An antibody Fv designed against mRNA interferase

The starting design was an antibody Fv that rested on its target, an mRNA interferase, with both variable domains.

Target sequence: MTRGDVYMLDFGIPAGSEPGMRRPVIIIQSDKKNLNSLNTKIVVPLTSNTVNAELKGNVFIPKNESQLPKNSVALVHQIIVVDKSRLEEKVGKVSKHILLQIEQEIDYVLKE

Starting design: VH: EVQLVESGGGLVQPGGSLRLSCAASGFFFGWFAMSWVRQAPGKGLEWVSVIEDDGSTNYADSVKGRFTISRHNSKNTLYLQMNSLRAEDTAVYYCARGNPHFDVWGQGTTVTVSS VL: DIVMTQSPSFLSASVGDRVTITCRASQGFEYSLAWYQQKPGKAPKLLIYAADSLESGVPSRFSGSGSGTEFTLTISSLQPEDFATYYCQQYSDNETVTFGQGTKLEIK

Predicted starting complex, target first:
């Protein structure tokens, strides 16, 4: 598992507006040795619903910028940690350009 | 262990037909678009056709109307039905995962169209 | 359709050389370009996607750059196993995928 990999994750029944059901997630955790050896991974969920793609806190992922079969939106404001055993099948990998946009959007979501 | 294995190639006369198969293993087949890419002897790569996860298809102009791509997701199998074959269809046919770029390839199956 | 033209068509180089292969497009696009390596009798192998994103398992001596109409593949220190034919592929149009004609990299 490396930074930028996309895995399937089963979120289960949604709690309120949180993501639910089985969704792709992007691993955004650094590949640095001490971080990559952890049993947890920091991830960002994806949706194929592109209606809000341009809103701040979201990153549009054209399939041309990834190994994903569909256009997607990264929901950066829903960043979460999961145990790596919950990550099911690898289903893609995003480009360096998308990772940079996600990094910028993390700053937007977390910094004043 | 992600693998694509093509079969069904052979020698066929002009005007004939062949059906190529591609067996996929080691990944969630139904998630991915699947493509056929061919390479004539001594020539470069030519995209032939794609089928998306939802079953929608597209074809290169050179094969449109003669070739039909299909998939059977529960069997992890991609197909290419080739009809009205011509000498210029002679090539190695690769099964490839993805659209629009191809991150996994099979080893290819050879189709020879000759009298 | 976007026509992709690779240069050079043939390249002769020695182990340890820095090698650059160029792909030029008839119409500009941002990042929708891939590079493939193909050895004789083998299937192509994806090296780079999205112009500069390295495929998993590809050695770091391979790099891609460019945008618009000019894209480059660079091998920083050529190894014996890098002698092969290289193809670029554009995919900026939803309906068309086109490959360059190829660059054969030979040992000097």
């Amino acid at each position: 598992m490396t930074r930028g990999d996309v895995y399937m994750l089963d979120f289960g029944i949604p709690a309120g507006s949180e993501p639910g059901m089985r969704r792709p997630v992007i691993i955004i955790q650094s590949d640095k040795k001490n971080l990559n050896s952890l049993n947890t991974k920091i991830v960002v969920p994806l949706t194929s619903n592109t209606v809000n793609a341009e809103l701040k806190g979201n990153v549009f992922i054209p399939k041309n910028e990834s190994q994903l079969p569909k256009n997607s939106v990264a929901l950066v404001h829903q960043i979460i940690v999961v145990d790596k055993s919950r990550l099911e099948e690898k289903v893609g990998k995003v480009s360096k350009h998308i990772l940079l946009q996600i990094e910028q959007e993390i700053d937007y979501v977390l910094k004043e | 262990e992600v693998q694509l294995v093509e079969s069904g190639g052979g020698l066929v006369q002009p005007g004939g037909s062949l059906r190529l198969s591609c067996a996929a293993s080691g990944f969630f087949f139904g998630w991915f678009a699947m493509s056929w890419v061919r390479q004539a002897p001594g020539k470069g790569l030519e995209w032939v056709s794609v089928i998306e996860d939802d079953g929608s298809t597209n074809y290169a102009d050179s094969v449109k109307g003669r070739f039909t791509i299909s998939r059977h997701n529960s069997k992890n199998t991609l197909y290419l039905q080739m009809n009205s074959l011509r000498a210029e269809d002679t090539a190695v046919y690769y099964c490839a995962r993805g659209n629009p770029h191809f991150d996994v390839w099979g080893q290819g199956t050879t189709v020879t169209v000759s009298s | 359709d976007i026509v992709m033209t690779q240069s050079p068509s043939f390249l002769s180089a020695s182990v340890g050389d820095r090698v650059t292969i160029t792909c030029r497009a008839s119409q500009g696009f941002e990042y929708s370009l891939a590079w493939y390596q193909q050895k004789p009798g083998k299937a192509p192998k994806l090296l780079i996607y999205a112009a500069d994103s390295l495929e998993s398992g590809v050695p770091s001596r391979f790099s891609g750059s460019g945008s618009g109409t000019e894209f480059t593949l660079t091998i920083s220190s050529l190894q014996p196993e890098d002698f092969a034919t290289y193809y670029c592929q554009q995919y900026s149009d939803n309906e068309t995928v086109t490959f360059g004609q190829g660059t054969k990299l030979e040992i000097k």

Binder residues carry H: (heavy) or L: (light) and are numbered sequentially along each chain; target residues have no prefix. All structures and outcomes here were computed predictions, not measurements.

CDR-H1 lay over Pro24, Pro69, Glu89 and Val91. H:Glu52 formed a salt bridge with Lys63, while CDR-H3 and CDR-L3 met the same target loop at Gln67 and Asn64. CDR-L2 and its neighbours ran along Val94 to His97, where a helix begins. Each trial was compared with the parent sequence, the best design up to that point.

Trial 1 put phenylalanine in place of H:Trp31, in CDR-H1, and predicted binding was worse. Tryptophan had lain against Pro24, Pro69 and Val91 and hydrogen-bonded to the Val91 backbone. The smaller ring, which has no NH to donate, reached Met8 but gave up Pro24 and that bond. H:Asp103 also left Gln67.

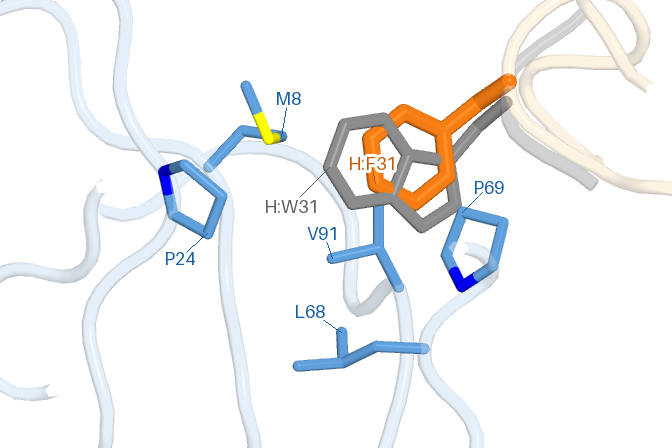
Phenylalanine in place of H:Trp31 near Pro24, Pro69 and Val91, with the old side chain gray, the new one orange and target residues blue. Here and below, any dashes link polar atoms that lie close in one sampled model; the description keeps to bonds found in a majority of the models.

In trial 2, histidine in place of H:Phe32 was expected to weaken binding greatly. Phenylalanine had offered a nonpolar face to Val91, which a polar ring might suit less well. The variant could not be placed reliably on the target, so the cause remained uncertain.

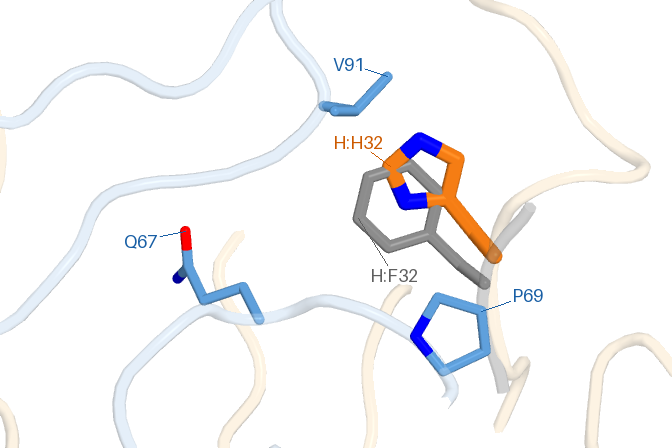
Histidine in place of H:Phe32, with Gln67, Pro69 and Val91.

Trial 3 combined phenylalanine in place of H:Trp31 with valine in place of L:Ser53, and modelled binding strength fell sharply. No dependable binding geometry emerged. The CDR-L2 serine had touched Ser95 and hydrogen-bonded to the Lys96 backbone, and valine lacks its hydroxyl. Since the result was worse than in trial 1, valine probably added to the loss.

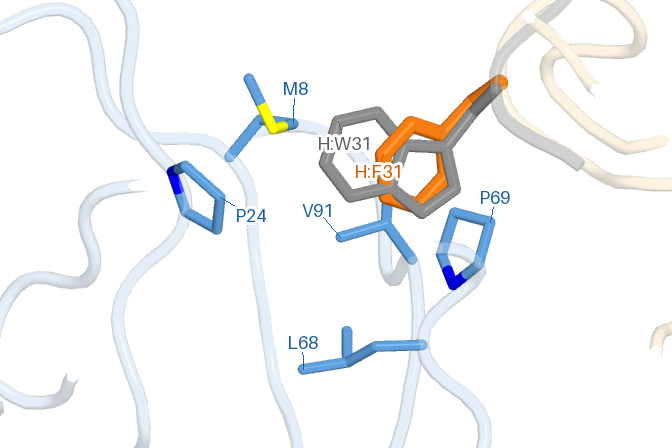
Phenylalanine in place of H:Trp31, laid onto the parent's pose beside Pro24, Pro69 and Val91.

With glutamine in place of H:His101 in trial 4, the complex was predicted to form more readily. The CDR-H3 histidine had simply leaned on Gln67, whereas the flexible amide hydrogen-bonded to the Ser66 backbone, a plausible source of the gain. H:Trp31 also picked up Met8, though H:Asp103 slipped off Gln67. This variant became the parent sequence.

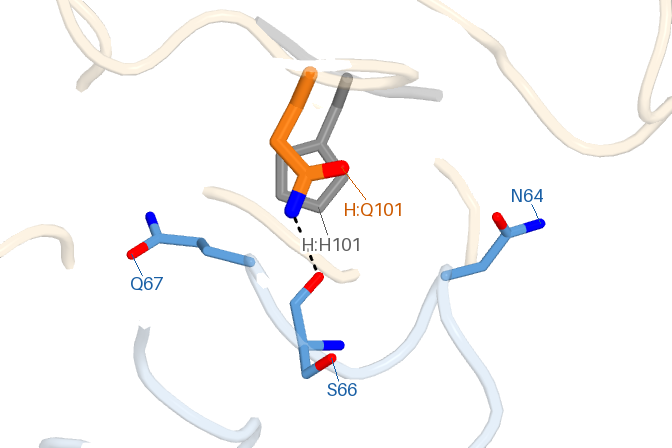
Glutamine in place of H:His101, with Asn64, Ser66 and Gln67.

Trial 5 tested phenylalanine in place of H:Trp31 on the new parent, and the computed verdict was reduced binding. The ring kept Pro69 and Val91 and found Leu68, but lost Met8, Pro24 and the backbone hydrogen bond. A new contact between L:Tyr49 and Gln67 evidently did not compensate.

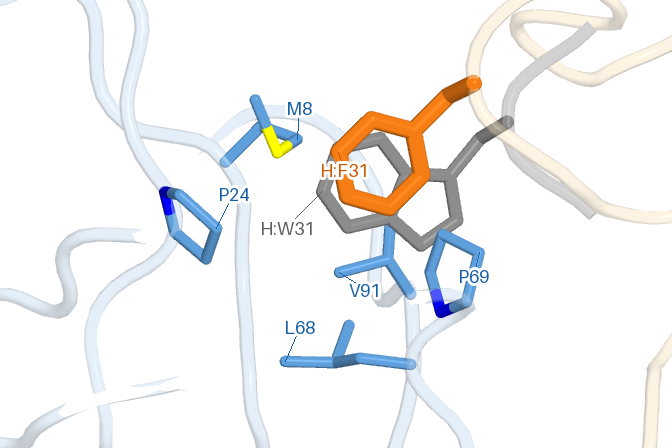
Phenylalanine in place of H:Trp31, among Met8, Pro24, Leu68, Pro69 and Val91.

Trial 6 put leucine in place of L:Ser53, and predicted binding was far worse, with no trustworthy placement on the target. Like valine, leucine is bulkier than serine and has no hydroxyl for the Lys96 backbone. Either crowding or the missing bond could explain both results.

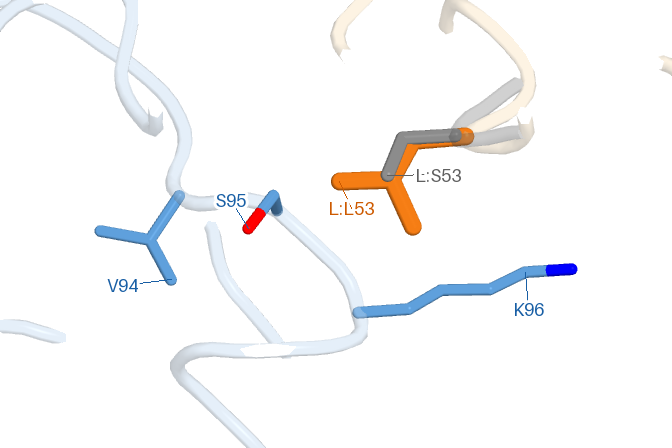
Leucine in place of L:Ser53, laid onto the parent's pose beside Val94, Ser95 and Lys96.

In trial 7, methionine in place of H:Phe28 and phenylalanine in place of L:Tyr91 were together expected to improve binding. In this parent, H:Phe28 only grazed Glu89; the more flexible methionine settled against it and formed a hydrogen bond through its own backbone. In CDR-L3, L:Phe91 kept the tyrosine's packing and backbone bond with Asn64, suggesting the hydroxyl was dispensable. L:Tyr31 replaced L:Asp52 as the hydrogen-bond partner of His97, and L:Ala50 met Glu65. Neither change was tested alone, and both were carried forward.

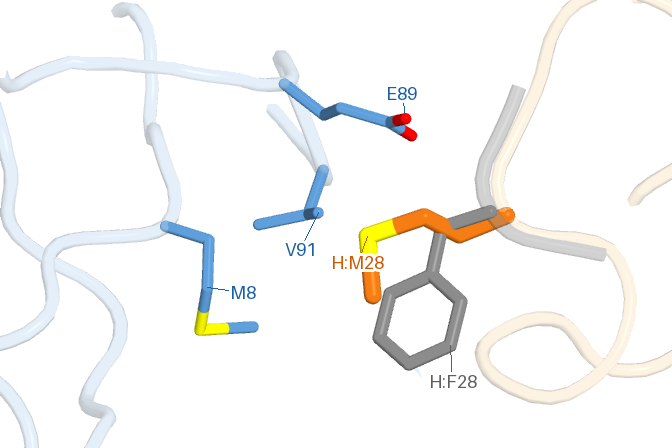
Methionine in place of H:Phe28, with Met8, Glu89 and Val91.

With tyrosine in place of H:Trp31 and aspartate in place of H:Glu52 in trial 8, modelled binding strength shrank. Tyrosine held only Pro69 and Val91, and its hydroxyl did not restore the backbone bond. In CDR-H2, aspartate kept the charge but lost the salt bridge to Lys63, probably because it is one carbon shorter. Either loss could have mattered.

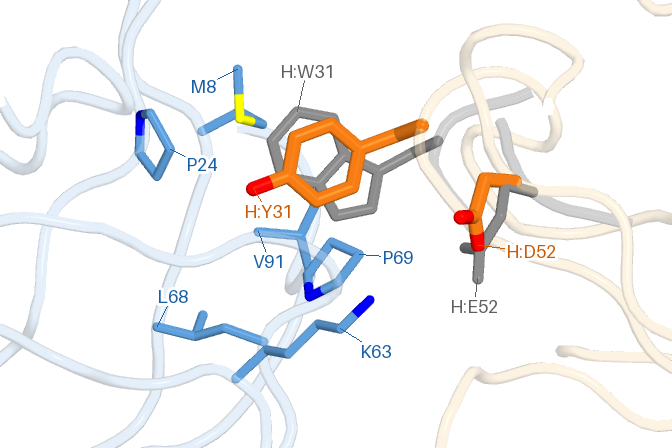
Tyrosine in place of H:Trp31 and aspartate in place of H:Glu52, with Pro24, Lys63, Pro69 and Val91.

Trial 9 put leucine in place of H:Ala33, and the complex was predicted to form less readily. Alanine had made no lasting target contact, and leucine reached Pro69. However, L:Ala50 lost Glu65 and L:Phe91 lost its backbone bond to Asn64, as though the added bulk had nudged that loop away from the light chain.

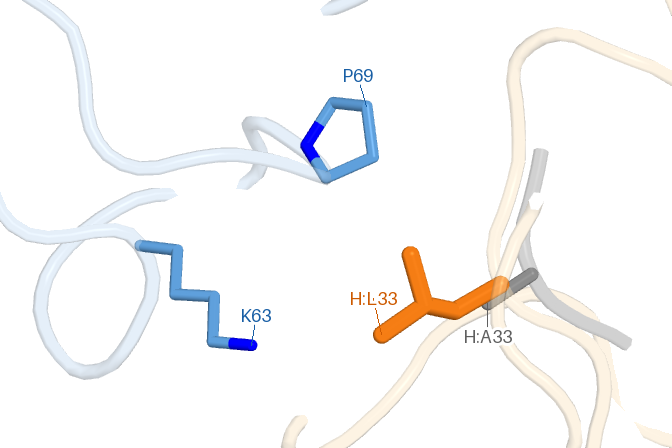
Leucine in place of H:Ala33, with Lys63 and Pro69.

For trial 10, with tryptophan in place of H:Phe27 and isoleucine in place of L:Tyr31, the computed verdict was greatly reduced binding. H:Phe27 had only brushed Glu89, while the CDR-L1 tyrosine had lain against Glu65 and His97 and hydrogen-bonded to the latter. Isoleucine offers neither a ring nor a hydroxyl, but the modelled complex was too uncertain to show which change did the harm.

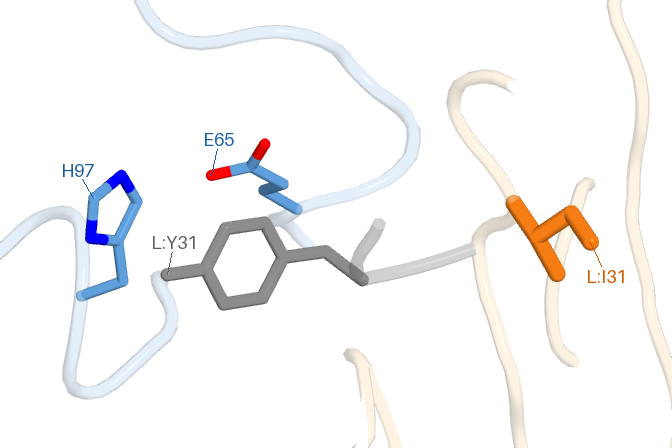
Isoleucine in place of L:Tyr31, laid onto the parent's pose beside Glu65 and His97.

Trial 11 put asparagine in place of both H:Gln101 and L:Tyr31, and predicted binding was worse. Glutamine had bonded to the backbones of Asn64 and Ser66 in this parent, but the shorter amide reached only Asn64. L:Asn31 lost His97 and merely skimmed Asn64 and Glu65. L:Phe91 also left Asn64, and H:Trp31 lost its Val91 bond while gaining Leu68. Both positions may need the longer reach, though their effects were not separated.

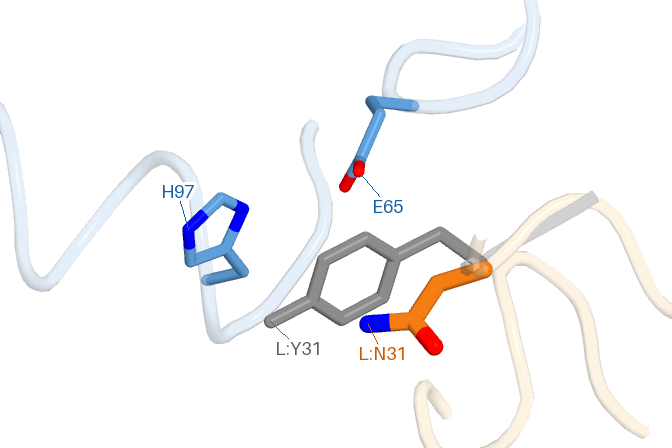
Asparagine in place of L:Tyr31, with Glu65 and His97.

In trial 12, asparagine in place of H:Asp103 and methionine in place of L:Tyr49 were expected to improve binding. Aspartate had hardly met Gln67, whereas asparagine, which can donate as well as accept, packed against it and hydrogen-bonded to it. The framework methionine gave up Ser95 and the tyrosine's bond to the Val94 backbone, but kept Gln67, Lys93 and Val94 and added Ser66. H:Pro100 gained Lys63, while the L:Tyr31 bond to His97 and the L:Ala50 contact with Glu65 disappeared. The pair shared the credit and entered the parent sequence.

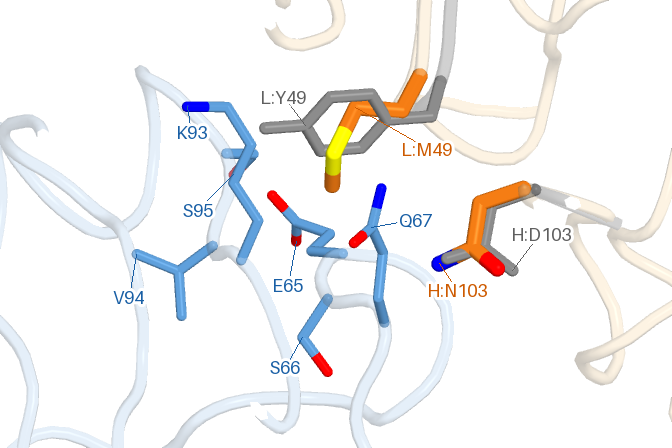
Methionine in place of L:Tyr49 and asparagine in place of H:Asp103, with Ser66, Gln67, Lys93 and Val94.

With isoleucine in place of H:Trp31 and glutamate in place of L:Met49 in trial 13, modelled binding strength dropped steeply, and no convincing complex was found. Isoleucine was probably too small to span Met8, Pro24, Pro69 and Val91, and glutamate brought a charge where methionine had packed against Val94. Their separate costs were unknown.

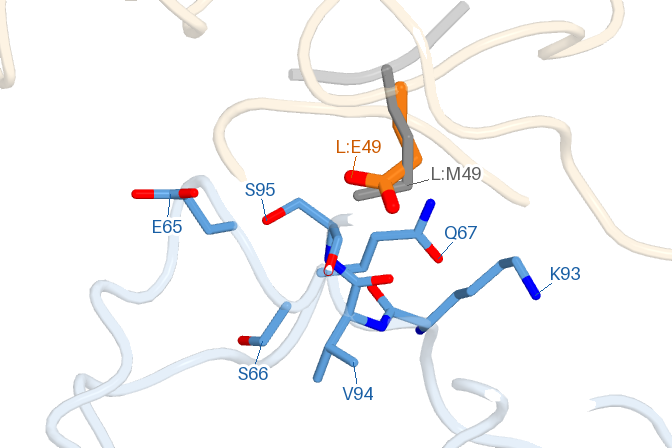
Glutamate in place of L:Met49, with Glu65, Ser66, Gln67, Lys93 and Val94.

Trial 14 put glutamate in place of H:Trp31 and glycine in place of L:Tyr31, and the complex was predicted to form far less readily. Glutamate, a poor chemical match for the nonpolar patch, kept just a glancing contact with Pro69, and glycine lost Glu65 and His97. H:Met28 left Glu89 and H:Pro100 left Lys63. New contacts, including a salt bridge from L:Glu55 to Lys90 and a hydrogen bond from L:Ser56 to Asp5, did not make up for this.

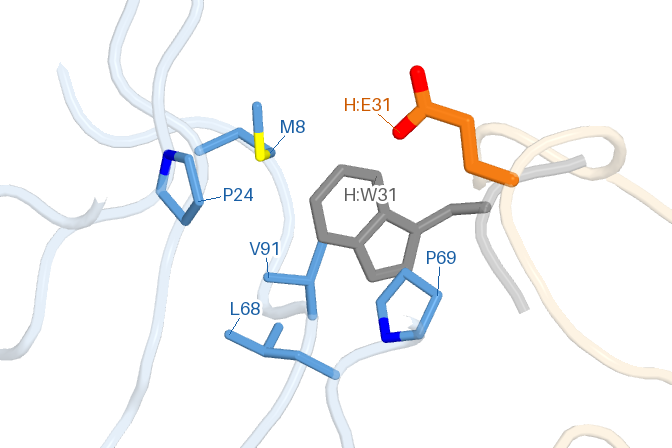
Glutamate in place of H:Trp31, with Met8, Pro24, Pro69 and Val91.

For trial 15, with histidine in place of H:Phe32 and glutamate in place of H:Asn103, the computed verdict was roughly unchanged binding, so the parent was retained. Histidine still rested on Val91, and glutamate still touched Gln67 without the hydrogen bond. H:Trp31 lost its Val91 bond too. The contacts did not explain why histidine was tolerated here but not in trial 2; the surrounding sequence may have mattered.

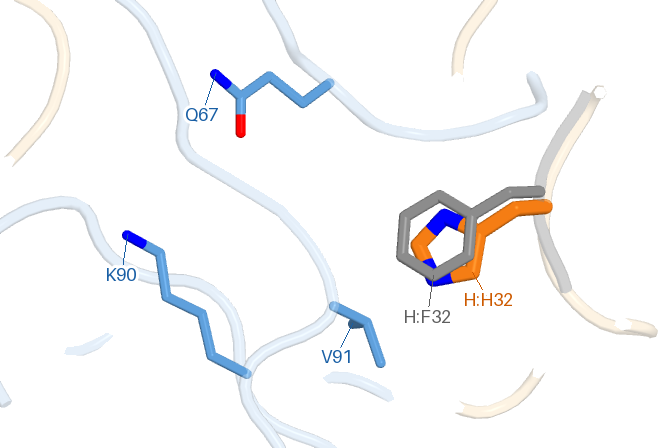
Histidine in place of H:Phe32, with Gln67, Lys90 and Val91.

The best design overall came from trial 12 and carried H:Met28, H:Gln101, H:Asn103, L:Met49 and L:Phe91. It was predicted to bind far better than the start, and its interface was modelled with confidence.

Final design: VH: EVQLVESGGGLVQPGGSLRLSCAASGFMFGWFAMSWVRQAPGKGLEWVSVIEDDGSTNYADSVKGRFTISRHNSKNTLYLQMNSLRAEDTAVYYCARGNPQFNVWGQGTTVTVSS VL: DIVMTQSPSFLSASVGDRVTITCRASQGFEYSLAWYQQKPGKAPKLLIMAADSLESGVPSRFSGSGSGTEFTLTISSLQPEDFATYYCQQFSDNETVTFGQGTKLEIK

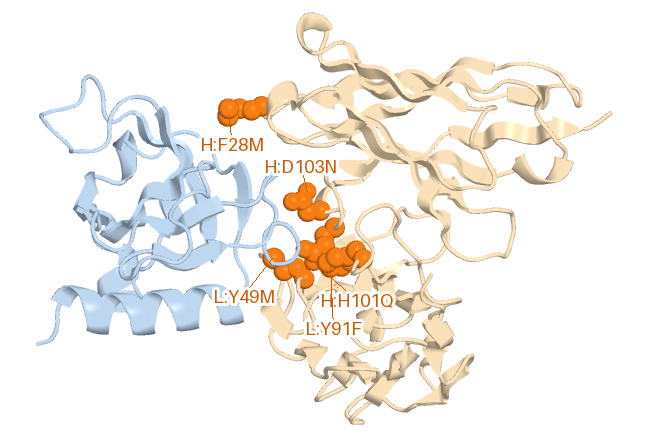
The final complex, with the target pale blue, the binder pale orange and side chains that differ from the start as orange spheres.

The predictions favored tryptophan at H:31, covering Met8, Pro24, Pro69 and Val91 and bonding to the Val91 backbone, with H:Phe32 alongside. Every variant that replaced the tryptophan fared worse. Along the loop from Lys63 to Gln67, they favored polar side chains with enough reach: glutamate at H:52 for Lys63, glutamine at H:101 for the loop backbone, and an amide at H:103 for Gln67, although a variant with glutamate there held level. On the light chain, they favored a small hydroxyl side chain at L:53 for the Lys96 backbone and tyrosine at L:31 across Glu65 and His97. Methionines at H:28 and L:49 and phenylalanine at L:91 also belonged to the favored design, though each was tested only in a pair.

The predictions argued against bulky nonpolar residues at L:53 and leucine at H:33. With less certainty, because the changes came together, they also disfavored shortening H:52, H:101 or L:31, and placing a negative charge at H:31 or L:49.